A binder to this site on small ribosomal subunit protein bS6 had to cover a β-sheet face where hydrophobic side chains lay among acidic and basic ones, and so had to bury nonpolar surface without stranding charges away from water. All structures and binding effects described here were predicted by computation, and none was measured.

Target sequence: MRKYELICIIKTNLDMEGIEQVTQNISDNIVNMGGQILNVDKIGRKKLGYEIDKLRDGFFVVFNIELPENKVADLKRYLKLNEDVIRELTTVQEKVKVAS

Starting antibody Fv: VH: QVQLVQSGAEVKKPGASVKVSCKASGYTSAILVINWMRQAPGQGLEWMGWIFPSMEVATYADKFQGRVTFTLDTSISTAYMELSRLRSDDTAVYYCARSKFRTSANGLHYWGQGTLVTVSS VL: DVVMTQSPLSLPVTLGQPASISCRSSQSLLTPDGKTYLHWYLQKPGQSPQLLIYLASNRYSGVPDRFSGSGSGTDFTLKISRVEAEDVGVYYCMQNVQLSYTFGQGTKLEIK

The predicted pose of the binder on its target:
Amino acid sequence: MRKYELICIIKTNLDMEGIEQVTQNISDNIVNMGGQILNVDKIGRKKLGYEIDKLRDGFFVVFNIELPENKVADLKRYLKLNEDVIRELTTVQEKVKVAS
Amino acid sequence: QVQLVQSGAEVKKPGASVKVSCKASGYTSAILVINWMRQAPGQGLEWMGWIFPSMEVATYADKFQGRVTFTLDTSISTAYMELSRLRSDDTAVYYCARSKFRTSANGLHYWGQGTLVTVSS
Amino acid sequence: DVVMTQSPLSLPVTLGQPASISCRSSQSLLTPDGKTYLHWYLQKPGQSPQLLIYLASNRYSGVPDRFSGSGSGTDFTLKISRVEAEDVGVYYCMQNVQLSYTFGQGTKLEIK
Repeated sequence: MRKYELICIIKTNLDMEGIEQVTQNISDNIVNMGGQILNVDKIGRKKLGYEIDKLRDGFFVVFNIELPENKVADLKRYLKLNEDVIRELTTVQEKVKVAS
Repeated sequence: QVQLVQSGAEVKKPGASVKVSCKASGYTSAILVINWMRQAPGQGLEWMGWIFPSMEVATYADKFQGRVTFTLDTSISTAYMELSRLRSDDTAVYYCARSKFRTSANGLHYWGQGTLVTVSS
Repeated sequence: DVVMTQSPLSLPVTLGQPASISCRSSQSLLTPDGKTYLHWYLQKPGQSPQLLIYLASNRYSGVPDRFSGSGSGTDFTLKISRVEAEDVGVYYCMQNVQLSYTFGQGTKLEIK
């Protein structure tokens, strides 16, 4: 188990209910991989400077998660195959300091 | 050491465009974001937007939407800010600065030296 | 946009005395991850801004311990326990909770 930060940009041709469902589906997949959702920050809709898949804005969501290291590749594959996710980035979070 | 080196000062007429470069040495993190700010003479700092290279996305502050474009040339580690349809109130020092995105963000760690753009009729 | 309001805008201080700068945000800067995305910068005369305090209370590398940050929610304070001549300049608070980042107006610290 390690801590990760997952940044997703979700298509905005969905209504807010659809965006919520995509967000929940991502969370459910993480849990099904044996992970845990620490928090979800729905940042909101923002216009993009570059056109992505003919879309000019996207909905930004940040997930802070715990996930088994051997499941990171599966998560990345799921997100890349998800037609409602424009961009994704998964990074390892910094180590927790040891209290002394 | 990370260094951000910007292009030199520019003098422009109203209606022209300006393109400021920001060369970053030591670019190493997937979550790094290049921010652009400006500071008019005697005024405070104003955020213009950022480009997020790893995600191939940029965002702009609403005030500059439609007039500003951020681009990146990864082959020379150089970010660019282009501001079009210049007005006299666009006279400012323009800065680039690095941050990390959101929950990894610890403020704007490294700033370029600034580029004075003067717009005079 | 989140409006950041600093006070005072001008702060004359006697060398060796404490100084305090206030920053208030129009919205809470606390996010679901438990962090407060409020940062302080010093712009010395003729220089680019430099980071002093990040995440409300953490000193950036190389910043003297006479600088401290505090606050939560919407009200934040930067304190200098003993002002030195090198502390002269303009201090800015900044938020990056929203994607449109915003700065306070700046507080000019001068030695009187």

Residues were numbered sequentially along each chain rather than by an antibody convention. Each design was built on and compared with the best one so far, called the template, which was initially the starting Fv.

The first design combined heavy-chain F101→M with light-chain L99→M. The phenylalanine had rested against target I7 and I43, and the leucine against target I43, K46 and F60. The result was a large loss of predicted affinity. No reliable complex was modelled; flexible methionines may have fitted this hydrophobic patch less well, although their effects were not separated.

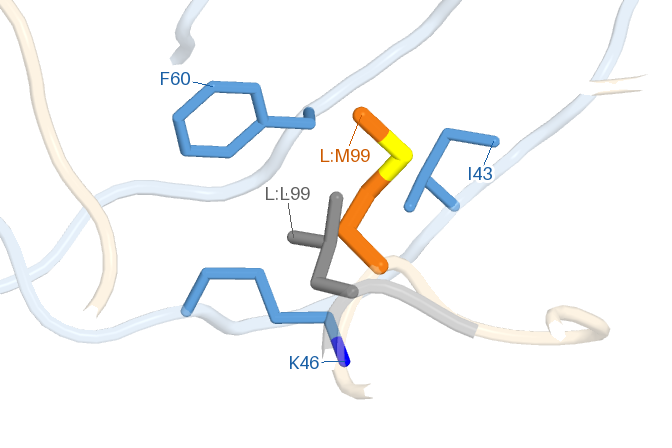
Light-chain L99→M is shown near target I43, K46 and F60, with the old side chain gray, the new one orange and target residues blue. Only one of the repeated predictions is pictured each time, with dashes for its possible hydrogen bonds; the text counts only contacts that most of the models share.

Heavy-chain A58→H and T59→D altered CDR-H2, where A58 had formed a backbone-to-backbone hydrogen bond with target G49 and T59 had touched target K46. The variant was predicted to keep roughly the template's affinity and was not adopted. H58 lay against G49, D59 only grazed K46, and some packing elsewhere was lost. The new acid apparently found no useful pairing with the lysine.

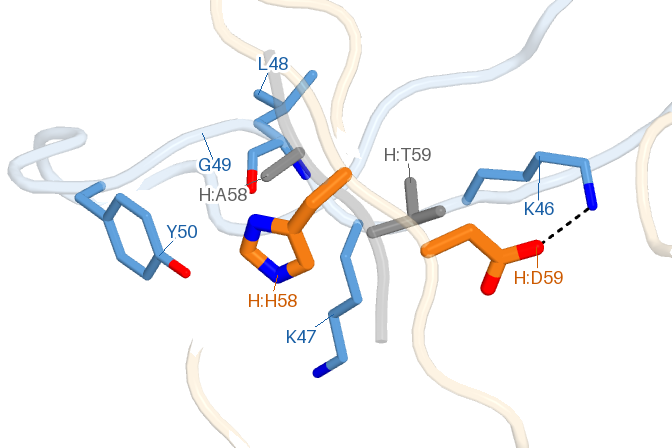
Heavy-chain A58→H and T59→D are shown beside target K46 through Y50.

Heavy-chain R102→G and T103→S altered CDR-H3. R102 had formed a salt bridge with target D41 and touched I43, while T103 had hydrogen-bonded to target E5 through both backbone and side chain. Together the changes made the predicted interaction far weaker. The binding orientation became uncertain, plausibly because glycine could replace neither arginine's charge nor its packing, though the serine may have contributed.

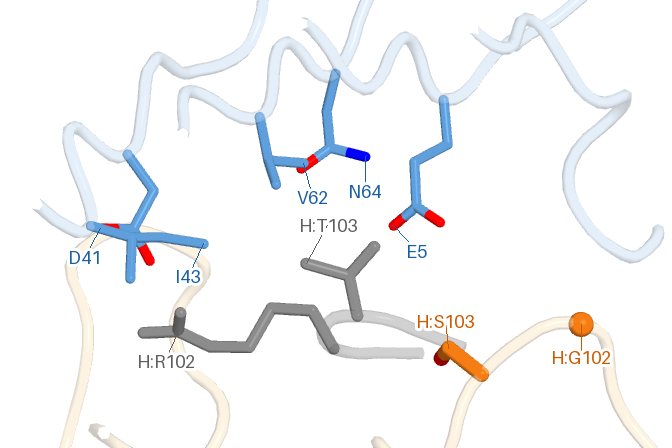
Heavy-chain R102→G and T103→S are overlaid on the template's pose near target E5, D41 and I43.

Heavy-chain I51→F, at a contact with target Y50, was paired with light-chain L99→F, at the contact with target I43, K46 and F60. The pair produced essentially no net change in computed binding, and the template was kept. F51 still met Y50, and F99 met I43 and F60, while K46 instead hydrogen-bonded to the light-chain Q98 backbone. Both sites seemed to tolerate a ring, at the cost of some packing elsewhere.

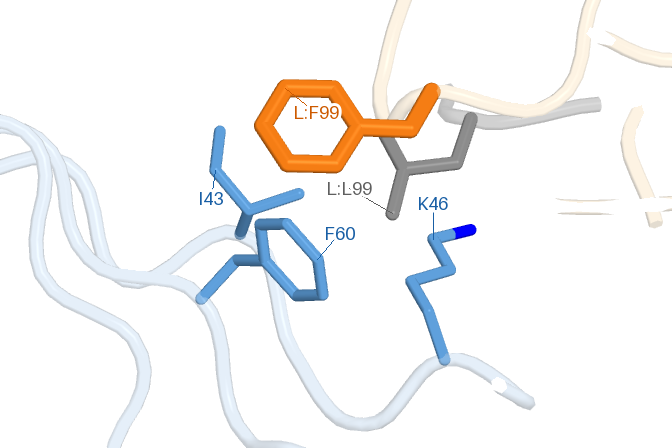
Light-chain L99→F is shown with target I43, K46 and F60.

Light-chain D33→H replaced a CDR-L1 residue that had only brushed target N39 and N64. Predicted affinity was sharply lowered. The antibody could not be placed with confidence, which such faint contacts did not explain; the ring may have been too bulky for this loop position.

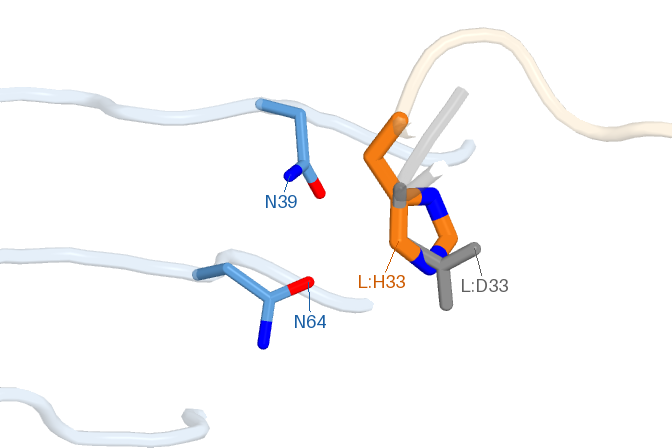
Light-chain D33→H is overlaid on the template's pose near target N39 and N64.

Heavy-chain R102→G was combined with light-chain D33→L, replacing the partner of target D41 and I43 and the aspartate near target N39 and N64. In the model, this seemed to disfavor complex formation strongly. No dependable orientation emerged. Either the missing salt bridge or a nonpolar group beside the target's amides could have been responsible.

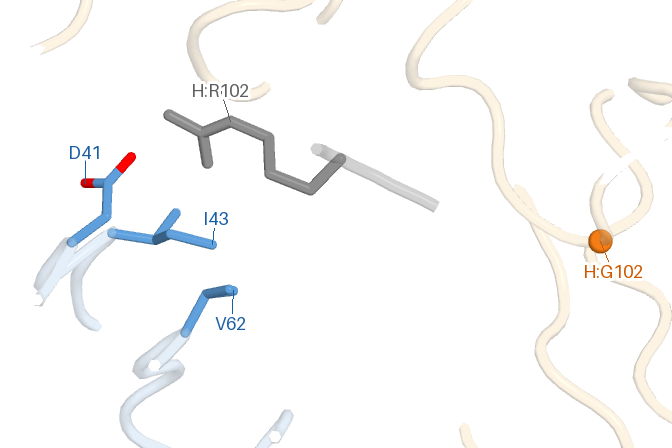
Heavy-chain R102→G is overlaid on the template's pose near target D41, I43 and V62.

Heavy-chain I31→N replaced a CDR-H1 side chain that had leaned on target T91. The result was a large gain in predicted affinity, and this design became the template. N31 made only glancing contact with target E5 and L89. A polar amide may have suited the glutamate's surroundings better than isoleucine did, but the contacts did not account for so large an effect.

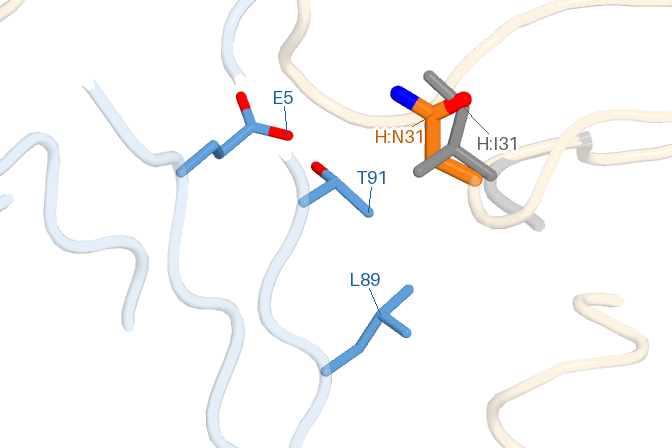
Heavy-chain I31→N is shown with target E5, L89 and T91.

Heavy-chain T59→W enlarged a residue lying against target K46. The variant was predicted to lose affinity and was set aside. Tryptophan reached target K46, K47, L48 and F60, but the hydrogen bond from light-chain S100 to K46 disappeared. Broader packing apparently did not compensate for disturbing the lysine's polar partner.

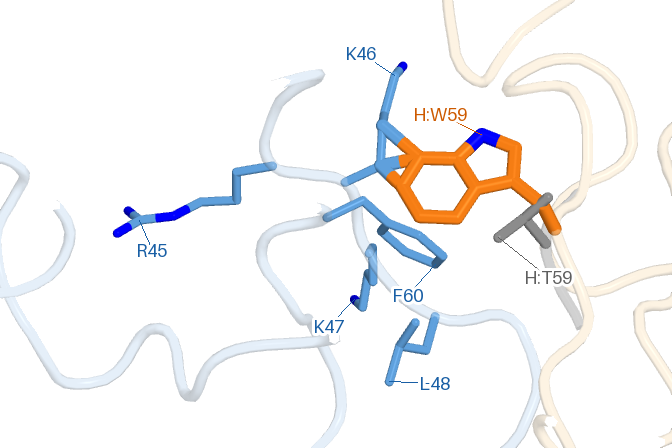
Heavy-chain T59→W is shown with target K46, K47, L48 and F60.

Heavy-chain E56→S replaced a residue that had formed a salt bridge with target R87 and a backbone hydrogen bond with target Y50. The modelled interaction was neither clearly stronger nor weaker, so E56 stayed. Serine only skimmed target Y50, I52 and R87. The salt bridge may have added little, as is common when ion pairs compete with water.

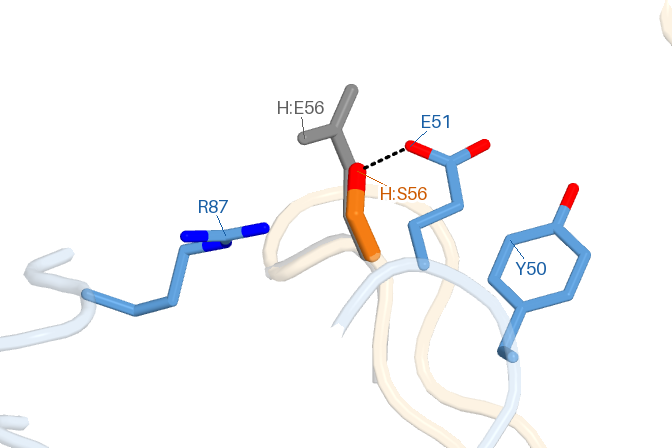
Heavy-chain E56→S is shown with target Y50, E51 and R87.

Heavy-chain Y27→F and F101→S were made together. Y27 had no persistent target contact, whereas F101 in this template lay against target I7, I43 and F60. The changes produced a large loss in computed binding. No well-defined complex remained. Removing the ring from the hydrophobic patch was the likelier cause, although it was not tested alone.

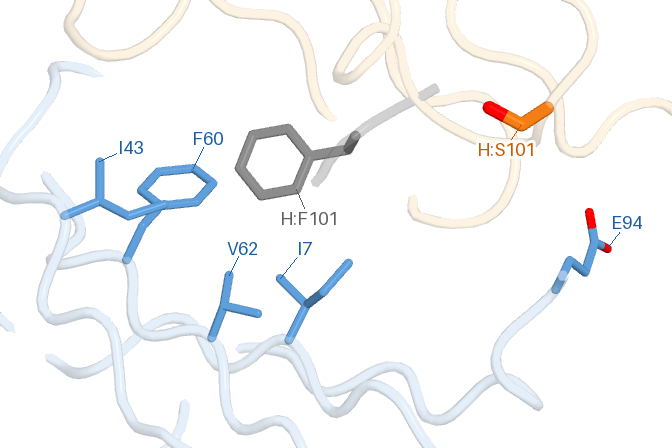
Heavy-chain F101→S is overlaid on the template's pose near target I7, I43, F60 and V62.

Light-chain P32→Y replaced a proline seated against target V40 and D41. Predicted affinity was lowered. Tyrosine met target N39 instead, and heavy-chain E56 gained contact with target Y50. The compact proline probably fitted the strand better or helped hold CDR-L1 in shape.

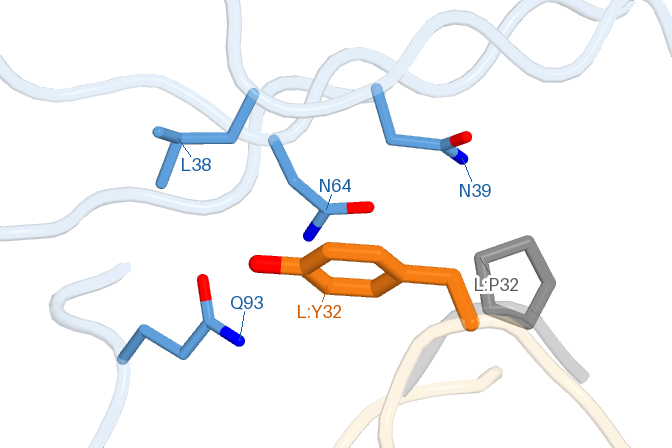
Light-chain P32→Y is shown near target L38, N39 and N64, with the template overlaid on the new pose.

Light-chain T31→S and D33→N changed residues in marginal contact with the target, T31 at D41 and D33 at N39 and N64. In the model, the pair seemed to favor complex formation, and both joined heavy-chain N31 in the template. S31 hydrogen-bonded to D41, while N33 remained peripheral. Heavy-chain T103 gained a hydrogen bond to target N64, and light-chain P32 lost contact with target V40. The added hydrogen bonds offered a plausible explanation, but neither change could be credited alone.

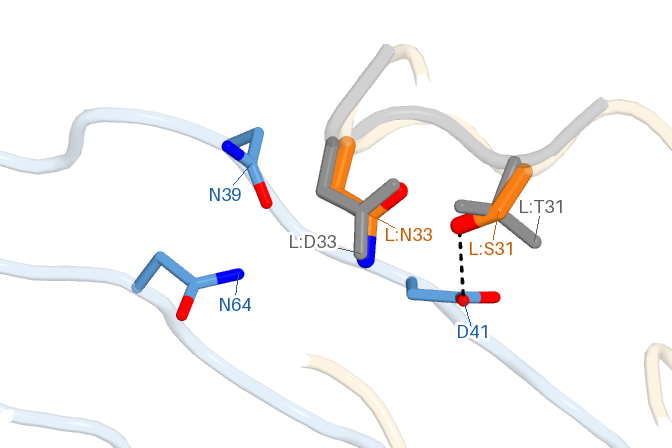
Light-chain T31→S and D33→N are shown with target N39, D41 and N64.

Heavy-chain V57→M and T103→H replaced a valine nestled against target I9, L48 and I52 and a threonine hydrogen-bonded to target E5 and N64. The variant was predicted to lose much of its affinity. M57 retained only I9, and H103 touched target Q93 instead of the former partners. Both larger residues appeared to fit poorly, though their shares of the loss were unresolved.

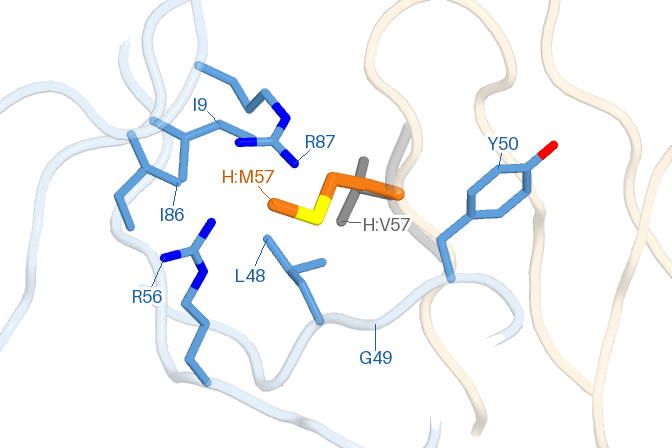
Heavy-chain V57→M is shown with target I9, L48, Y50 and R87.

Light-chain L99→M was made alone, at the contact with target I43, K46 and F60. It made the predicted interaction weaker. Methionine reached the same residues, although heavy-chain I51 lost contact with target Y50. Since phenylalanine had been tolerated in a paired design, the site may have preferred a branched or rigid hydrophobe to a flexible one.

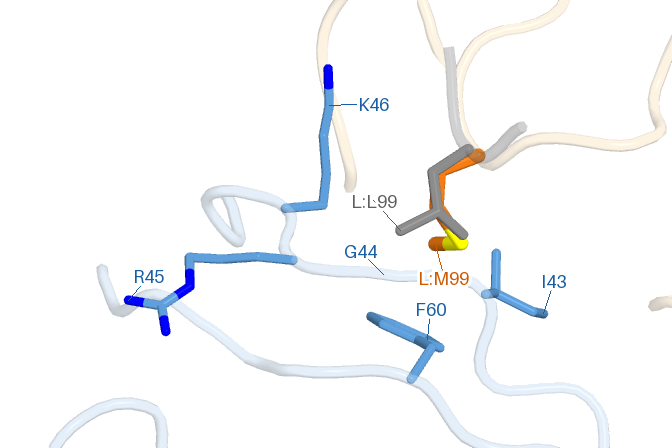
Light-chain L99→M is shown beside target I43 through K46 and F60.

Heavy-chain A30→G and N31→G removed side chains that had lightly touched the target, A30 at L89 and T91 and N31 at E5 and L89. The changes produced a large loss in modelled binding. G30 kept no stable contact, and G31 only grazed L89. So little contact was lost that added flexibility in CDR-H1 seemed the more likely cause.

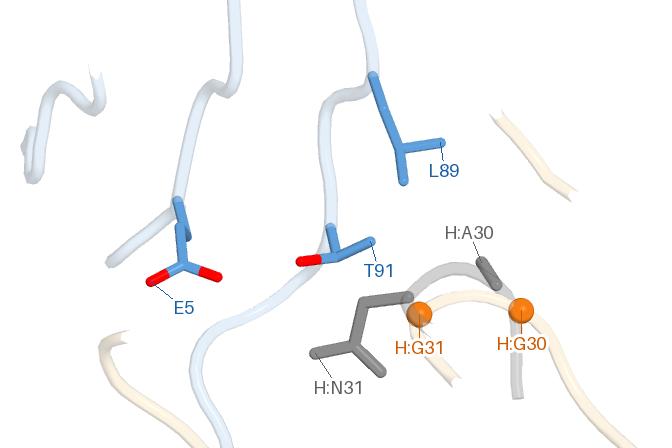
Heavy-chain A30→G and N31→G are shown with target E5, L89 and T91.

Heavy-chain E56→G was paired with light-chain S31→G. E56 had touched target Y50 and formed a salt bridge with R87, and S31 had hydrogen-bonded to target D41. Predicted affinity was greatly lowered. The complex could not be modelled reliably. Because serine had been tolerated at heavy-chain position 56, looser loops or loss of the bond to D41 seemed better explanations than the missing salt bridge alone.

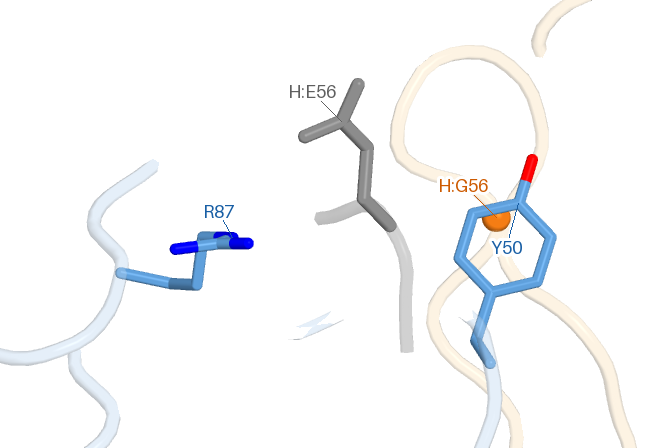
Heavy-chain E56→G is overlaid on the template's pose near target Y50 and R87.

The best design overall carried heavy-chain I31→N with light-chain T31→S and D33→N. It had a confidently modelled interface and was predicted to bind far better than the starting Fv.

Its sequence was: VH: QVQLVQSGAEVKKPGASVKVSCKASGYTSANLVINWMRQAPGQGLEWMGWIFPSMEVATYADKFQGRVTFTLDTSISTAYMELSRLRSDDTAVYYCARSKFRTSANGLHYWGQGTLVTVSS VL: DVVMTQSPLSLPVTLGQPASISCRSSQSLLSPNGKTYLHWYLQKPGQSPQLLIYLASNRYSGVPDRFSGSGSGTDFTLKISRVEAEDVGVYYCMQNVQLSYTFGQGTKLEIK

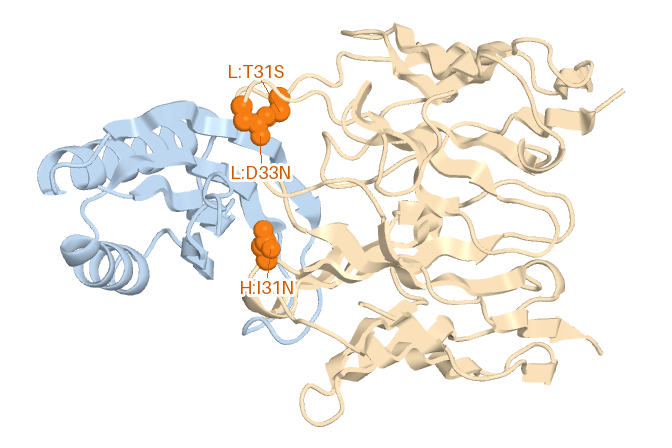
The whole final complex is shown with the target pale blue, the binder pale orange and side chains that differ from the start as orange spheres.

The predictions favored a hydrophobic center bordered by closely fitted polar groups. Heavy-chain F52, M55 and V57 covered the target surface around I7, I9 and L89, while heavy-chain W50 and F101 and light-chain L99 covered that around I43, F60 and V62. The preferred side chains were an aromatic ring at heavy-chain 101, a compact hydrophobe at heavy-chain 57, and leucine or possibly phenylalanine at light-chain 99, though much of this evidence came from paired changes. At the border, the favored designs met target D41 with heavy-chain R102 and light-chain S31, target E5 and N64 with heavy-chain T103, and target K46 with light-chain S100.

The predictions also favored asparagine over isoleucine at heavy-chain 31, proline at light-chain 32 and a small polar residue at light-chain 33, while heavy-chain 56 accepted glutamate or serine. They disfavored tryptophan at heavy-chain 59, aromatic rings at light-chain 32 or 33, methionine in place of the fitted hydrophobes, and designs that introduced glycine into the contacting loops.